The target was the copper chaperone PCu(A)C from Sphingomonadales.

Target sequence: MAFGLAGCGEQPTEAEAKPVGPAGISAGNGRVMLSAVSGNPAAAYFDVTNAGDHDWMIRAASVQGAKGATMHVTQDGAMQETLQVMVKGGETVKFEPGGLHLMVDGLPDTAKAGTKTDVTLTFVGGDKVTFPAEIRAAGDER

Starting minibinder sequence: GYYFALYRKENGLPQTMLLPDGPQASKYKDKKEALKVAEKAVKKLKKEDPKKFKDVEVEIVEKQ

This is the structural model for those sequences.
């Protein structure tokens, strides 16, 4: 009755089997701006930083409890949906008014100003990052 | 609707292929159509440089 235990206390760190998201990517400064008109889409803004060398491509987004979220860019005063957003190595890409943003549809009634939600970004290849966002009332430009 | 993304793995990391026509909303009403277009794009890439594009992957993404 013998079982070889190799490297007690030094085995590979397998306990972290959860998806770790794209290497080098972090996201934060999340906020969701509610519409003044009930039922209208909200707008989400945040920063995505790539501290690594590998270029990552955002291909989808979601907001907790929402029916959907789509990426848009404002160019020459016109909003246009964009399917992918590249975050080059060493870059910070900002989703901010006048530029990139999420249009968030179908937030539940429980998504009230002053509460928090989660934003999830999905990258080409299937990796994800999730970060908190503060829900703000229409016109709250903090 | 449906659209697709193309990537290949380089050192275990996905390297996204830029779409030939640039970023635009490409909506296909069913998954078969999206896949057919994606496979045609992959075939064209492999013809242009078979060694570089031998491992191109397709993701079909449903979007409403």
């Amino acid at each position: 009755m013998a079982f070889g235990l190799a490297g007690c206390g030094e085995q590979p760190t397998e306990a972290e089997a959860k998806p770790v998201g794209p290497a080098g990517i972090s996201a934060g400064n999340g906020r969701v701006m509610l519409s003044a008109v009930s039922g209208n889409p909200a707008a989400a803004y945040f920063d995505v930083t790539n501290a690594g060398d590998h270029d990552w491509m955002i291909r989808a987004a979601s907001v907790q409890g929402a029916k959907g979220a789509t990426m848009h860019v404002t160019q020459d005063g016109a909003m246009q949906e964009t399917l992918q957003v590249m975050v080059k190595g060493g870059e910070t890409v900002k989703f901010e008014p006048g530029g990139l943003h999420l249009m968030v549809d179908g937030l539940p009634d429980t998504a009230k100003a002053g509460t928090k939600t989660d934003v999830t970004l999905t990258f080409v290849g299937g990796d994800k990052v999730t970060f908190p966002a503060e829900i703000r009332a229409a016109g709250d430009e903090r | 609707g449906y659209y697709f993304a193309l990537y290949r793995k380089e050192n275990g990391l996905p390297q996204t292929m830029l779409l030939p026509d640039g970023p635009q909303a490409s909506k296909y009403k069913d998954k078969k159509e999206a896949l057919k277009v994606a496979e045609k794009a992959v075939k064209k890439l492999k013809k242009e440089d078979p060694k570089k594009f031998k491992d191109v992957e397709v993701e079909i993404v449903e979007k409403q």

All structures and binding effects here are computed estimates that await experimental confirmation.

Round 1 made the edit Glu59Asp in the binder's third strand. The glutamate had formed a salt bridge with target Arg59, touched Val124, and hydrogen-bonded to the backbone of Gly125 and Gly126. Upon this edit, the complex was predicted to form less readily. No reliable pose emerged. Aspartate keeps the charge but is one carbon shorter, so it probably could not reach all those partners.

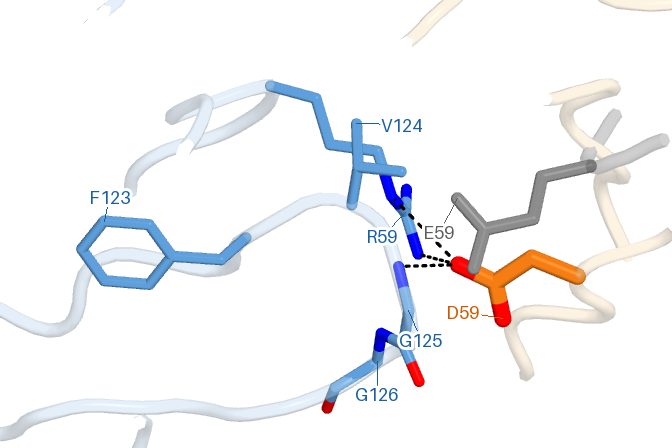
Glu59Asp is shown with the old side chain gray, the new one orange, and target Arg59 and Phe123 through Gly126 blue. Each close-up shows one of several predicted models, with close polar atoms joined by dashes; the text goes by what most predictions agree on, which may be fewer bonds.

Round 2 tried Ala5Leu in the first strand, where alanine had rested against target Val124. Engineered into the running best, still the starting design, the edit loosened predicted binding. Leucine's placement was uncertain, but it may have been too bulky for a space suited to a methyl group.

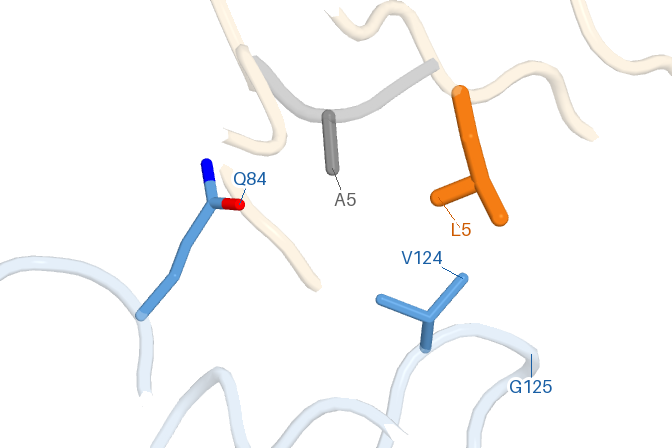
Ala5Leu is shown beside target Gln84, Val124 and Gly125.

Round 3 combined Thr16Tyr/Gln24Glu/Lys63Ala. The second-strand threonine had contacted target Met57 and Val124. In the binder's loops, the glutamine had grazed target Leu83, while the lysine had touched Thr70 and paired with Glu81. Predicted affinity stood below that of the running best. Without a dependable pose, the effects of a larger side chain and two charge changes could not be separated.

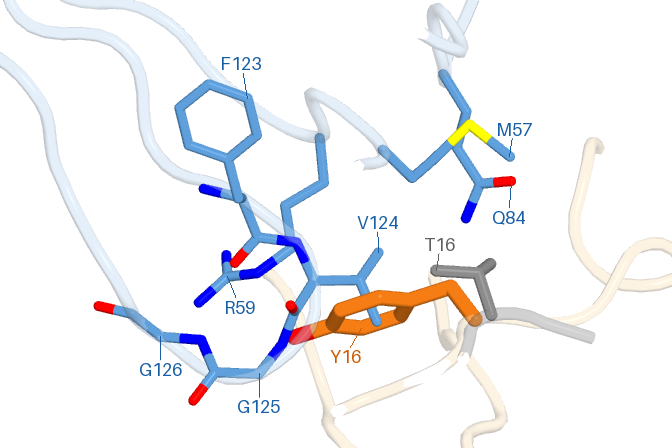
Thr16Tyr is overlaid on the earlier pose, near target Met57, Arg59 and Val124.

Round 4 tested Leu13Lys in the second strand, where leucine had lain against target His54 and Trp56. Introducing it decreased the binder's computed affinity. The new contacts were unresolved, though those two rings plausibly suit a nonpolar neighbor better than a flexible, charged one.

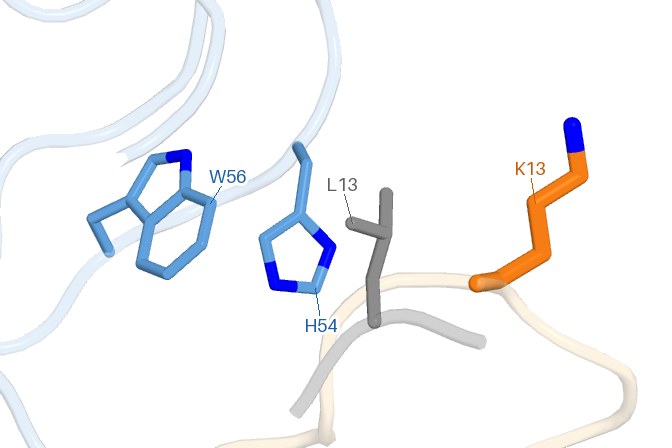
Leu13Lys is overlaid on the earlier pose, beside target His54 and Trp56.

Round 5 joined Tyr3Phe/Leu13Lys/Thr16Tyr. The first-strand tyrosine had touched target Leu83 and hydrogen-bonded to the Arg59 backbone. The leucine had met target His54 and Trp56, and the threonine Met57 and Val124. Should the binder carry all three edits, its affinity was expected to fall. No clear pose was obtained. Leu13Lys had been unfavorable alone and might have sufficed, so the round said little about its companions.

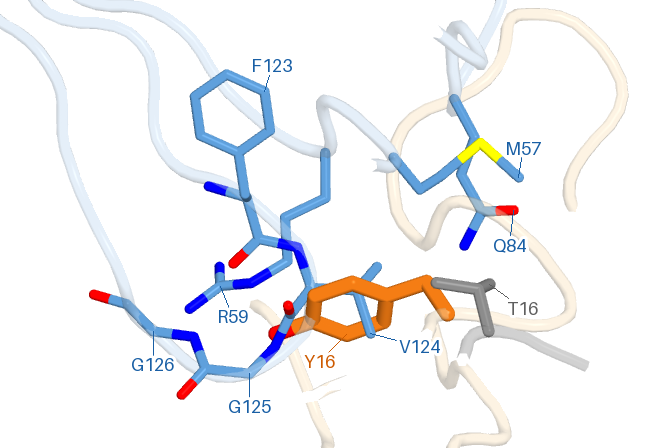
Thr16Tyr is laid onto the earlier pose among target Met57, Gln84 and Val124.

Round 6 made Lys63Leu, replacing the loop lysine that had touched target Thr70 and formed a salt bridge with Glu81. With leucine swapped in, the design ended up a stronger predicted binder and became the running best. The leucine settled against target Leu83, while binder Tyr3 gained contact with target Gln84, and binder Gln64 with target Gly68. The lysine's salt bridge was apparently dispensable, perhaps because exposed charge pairs often barely repay the cost of shedding water.

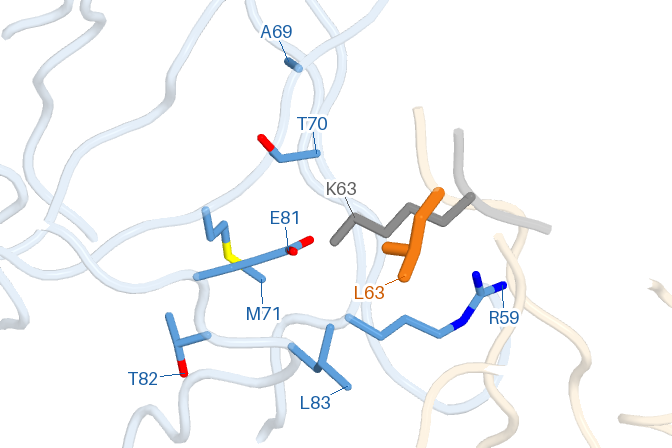
Lys63Leu is shown with target Thr70, Glu81 and Leu83.

Round 7 applied Tyr7Val/Leu13Phe/Glu59Arg across the three strands. The tyrosine had covered target Val124 and Gly125, the leucine had met His54 and Trp56, and the glutamate had linked Arg59 to the Gly125 and Gly126 backbone. Upon these edits, the modelled complex formed far less readily and had no trustworthy geometry. Placing an arginine opposite target Arg59 probably caused repulsion, although the other edits could have contributed.

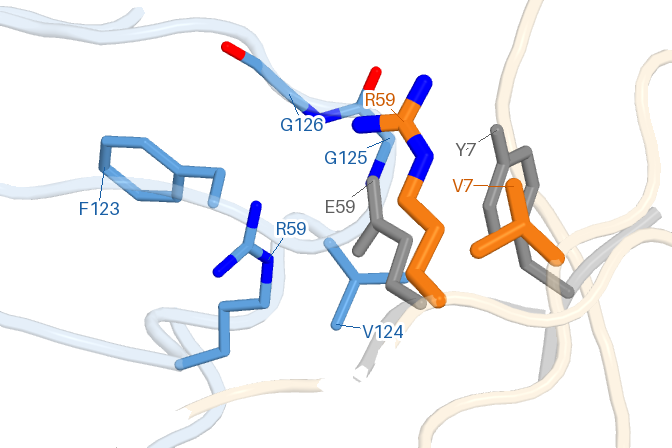
Glu59Arg and Tyr7Val are overlaid on the earlier pose, near target Arg59, Val124 and Gly125.

Round 8 tried Tyr3Leu. In the running best, this tyrosine had contacted target Leu83 and Gln84 and hydrogen-bonded to the backbone of Arg59 and Leu83. Engineered into that design, the edit greatly loosened predicted binding. The leucine could not be placed with confidence, but it likely lacked the reach and flat surface of an aromatic ring.

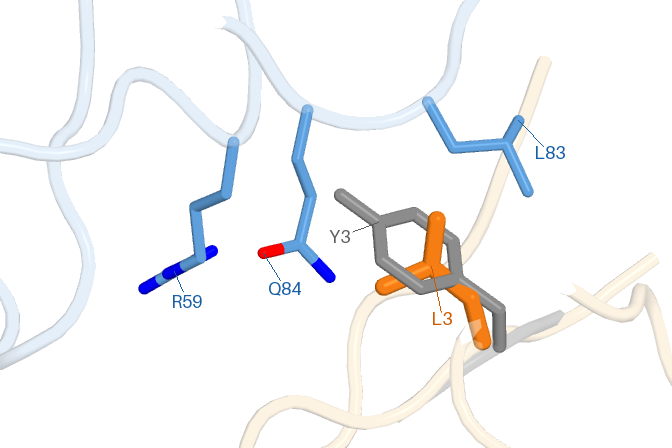
Tyr3Leu is shown with target Arg59, Leu83 and Gln84.

Round 9 combined Ala5Ser/Thr16Ile/Glu59Asp. All three original residues had touched target Val124, with the threonine also meeting Met57 and the glutamate holding its salt bridge and backbone bonds. Computed affinity stood below that of the running best, and the pose remained uncertain. Glu59Asp had already been unfavorable alone, so neither serine nor isoleucine could be judged.

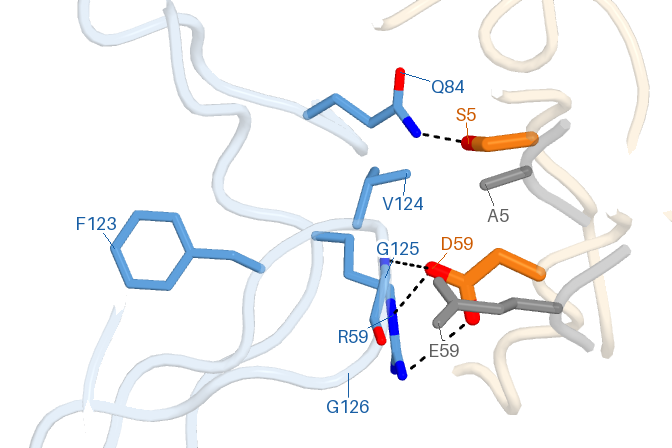
Glu59Asp and Ala5Ser are shown near target Arg59, Val124 and Gly125.

Round 10 tested Lys27Phe, at a loop lysine that had paired with target Glu81 and leaned on Leu83. Introducing it sharply decreased predicted affinity and left no reliable pose. Lysine offers both a hydrocarbon stem and a charged tip, and a rigid, neutral ring probably could not fill both roles.

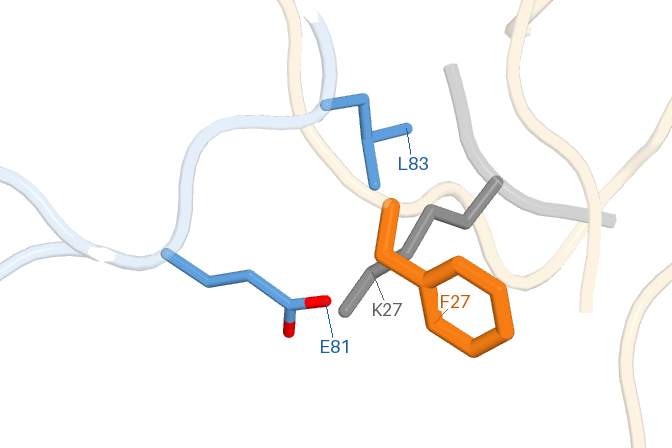
Lys27Phe is shown beside target Glu81 and Leu83.

Round 11 paired Tyr7His/Leu18Tyr. The first-strand tyrosine had lain over target Val124 and Gly125, and the loop leucine against Met57. Should the binder carry both edits, its affinity was expected to fall steeply. No contacts could be assigned. A smaller, more polar ring at the first site or crowding at the second might have been responsible.

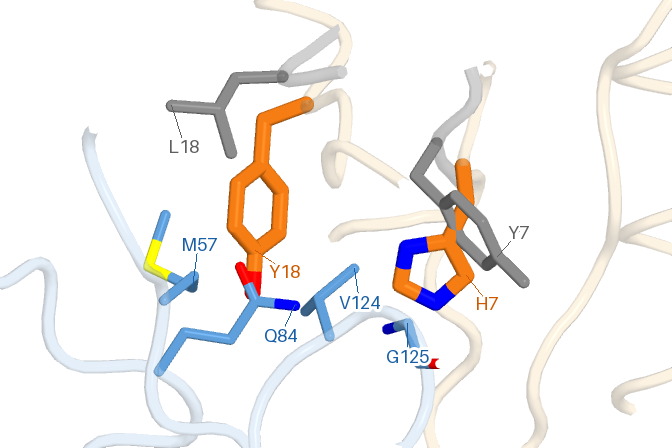
Leu18Tyr and Tyr7His are overlaid on the earlier pose, near target Met57, Val124 and Gly125.

Round 12 made Leu13Ile/Glu59Asp/Val61Met. The leucine had contacted target His54 and Trp56, while the glutamate and valine, both in the third strand, had engaged target Arg59. With these swapped in, the design ended up a much weaker predicted binder, without a settled pose. The drop exceeded that from Glu59Asp alone, suggesting a further cost from reshaping the nonpolar side chains, though the parent designs differed.

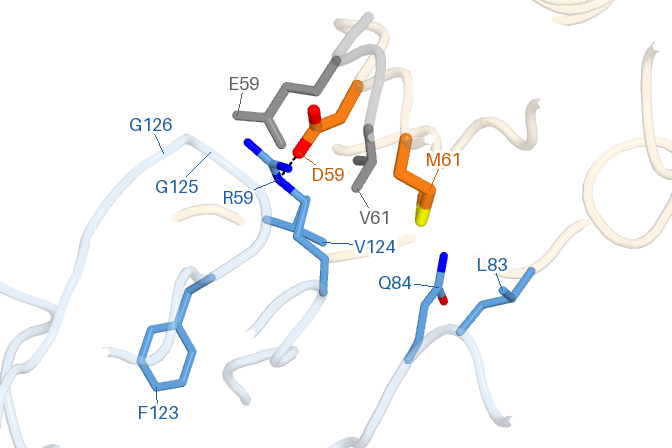
Glu59Asp and Val61Met are shown with target Arg59, Leu83 and Val124.

Round 13 tried Tyr3Phe/Ala25Asn. The tyrosine had touched target Leu83 and Gln84 and bonded to the Arg59 and Leu83 backbone, while the loop alanine had only brushed Leu83. Upon these edits, the complex was predicted to form more readily, and both were carried forward. Phenylalanine lay against target Arg59, Leu83 and Gln84, asparagine still only brushed Leu83, and binder Thr16 lost contact with target Val124. The ring therefore seemed to matter more than its hydroxyl, although neither edit could claim the gain alone.

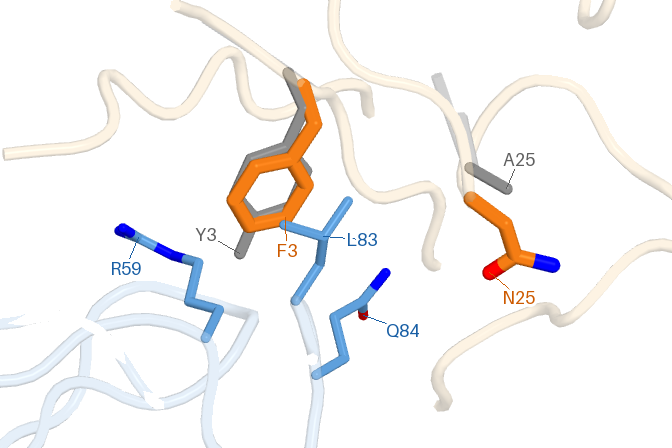
Tyr3Phe and Ala25Asn are shown with target Arg59, Leu83 and Gln84.

Round 14 tested Glu59Leu, removing the carboxylate that had joined target Arg59 to the backbone of Gly125 and Gly126. Engineered into the running best, it greatly loosened modelled binding. No credible pose remained, most likely because a leucine side chain can supply neither the salt bridge nor the hydrogen bonds.

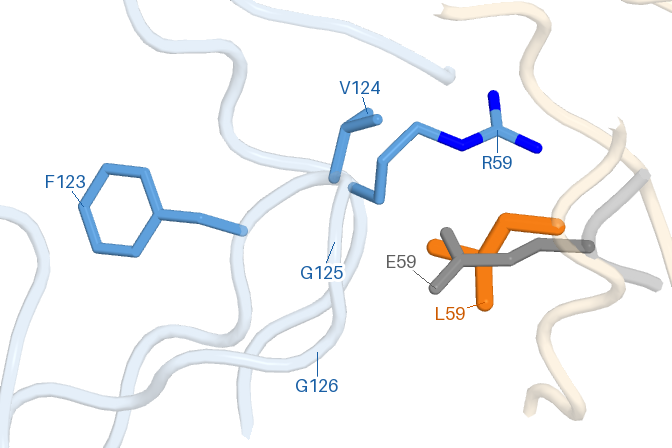
Glu59Leu is shown beside target Arg59 and Phe123 through Gly126.

Round 15 made Leu63Ala, trimming the loop leucine that had rested on target Leu83. Predicted affinity stood above that of the running best, and the edit was kept. Alanine made no persistent target contact, and binder Gln15 lost its hydrogen bond and packing with target His54. These contacts did not explain the gain, but the result suggested that round 6 owed more to removing lysine than to adding leucine.

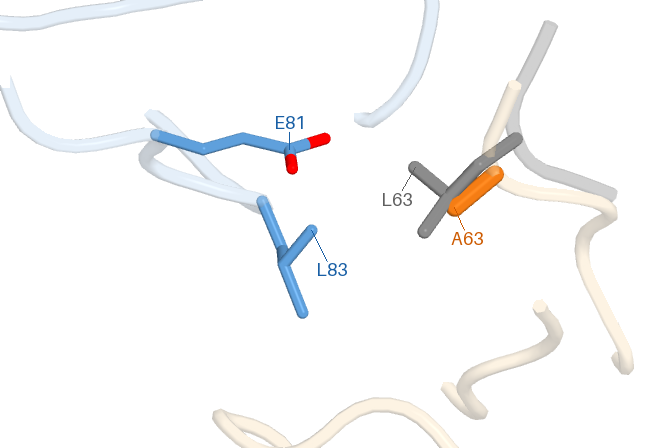
Leu63Ala is shown near target Glu81 and Leu83.

Round 16 tried Lys9Tyr, at a first-strand position with no lasting target contact. Introducing it decreased computed affinity. The tyrosine merely skimmed target Gly125, while binder Gln24 lost its backbone hydrogen bond to target Gln84, and binder Glu59 its contact with target Val124. The ring may have shifted the binder's seating while adding little itself.

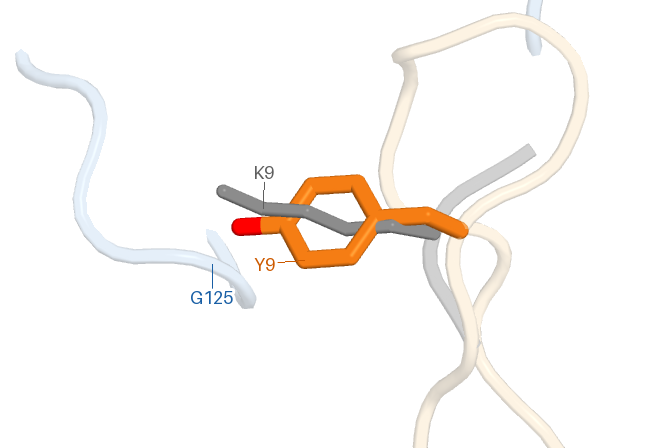
Lys9Tyr is shown near target Gly125.

Round 17 combined the loop edits Pro23Gly/Ser26Lys/Ala63Leu. The proline and alanine had made no consistent target contact, and the serine had grazed target Leu83. Should the binder carry all three, its affinity was expected to rise, and this variant became the running best. Glycine made no lasting contact, lysine only grazed target Leu83, and leucine again rested against it. Since alanine had outperformed leucine in round 15, the other two edits may have helped through loop shape or charge, but none was isolated here.

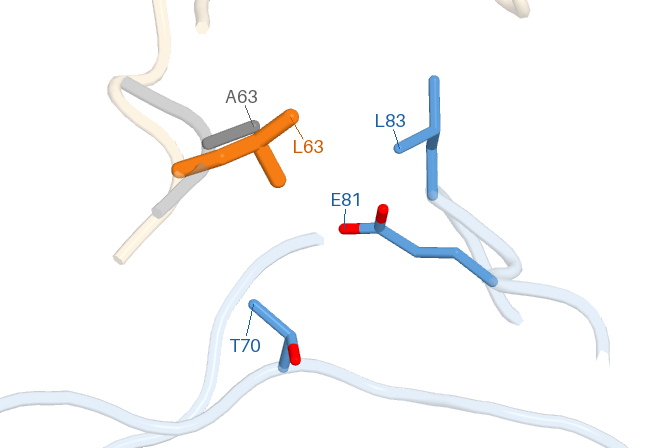
Ala63Leu is shown with target Thr70, Glu81 and Leu83.

The round 17 design was the best overall, with predicted binding far better than the start and a confidently modelled interface. It differed from the start by Tyr3Phe/Pro23Gly/Ala25Asn/Ser26Lys/Lys63Leu.

Final sequence: GYFFALYRKENGLPQTMLLPDGGQNKKYKDKKEALKVAEKAVKKLKKEDPKKFKDVEVEIVELQ

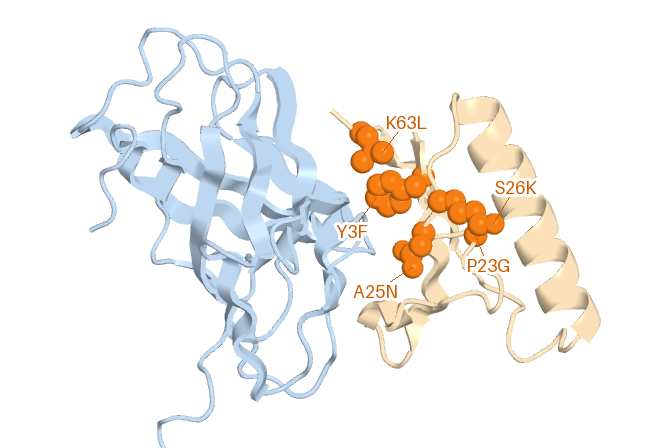
The final complex is shown with the target pale blue, the binder pale orange, and side chains that differ from the start as orange spheres.

The predictions favored a glutamate at binder position 59, long enough to span target Arg59 and the Gly125 and Gly126 backbone. They also favored an aromatic ring at binder position 3 against target Leu83 and Gln84, a lysine at 27 beside target Glu81, a small residue at 5 against target Val124, and a leucine at 13 against target His54 and Trp56. Binder Tyr7, Thr16 and Val61 added packing but were changed only in combinations, so their individual requirements remained open. Binder position 63 fared better with leucine or alanine than with lysine. The changes the predictions most clearly disfavored in the binder were shortening or neutralizing Glu59, removing the ring at 3, putting a ring in place of Lys27, adding bulk at 5, and placing a positive charge at 13.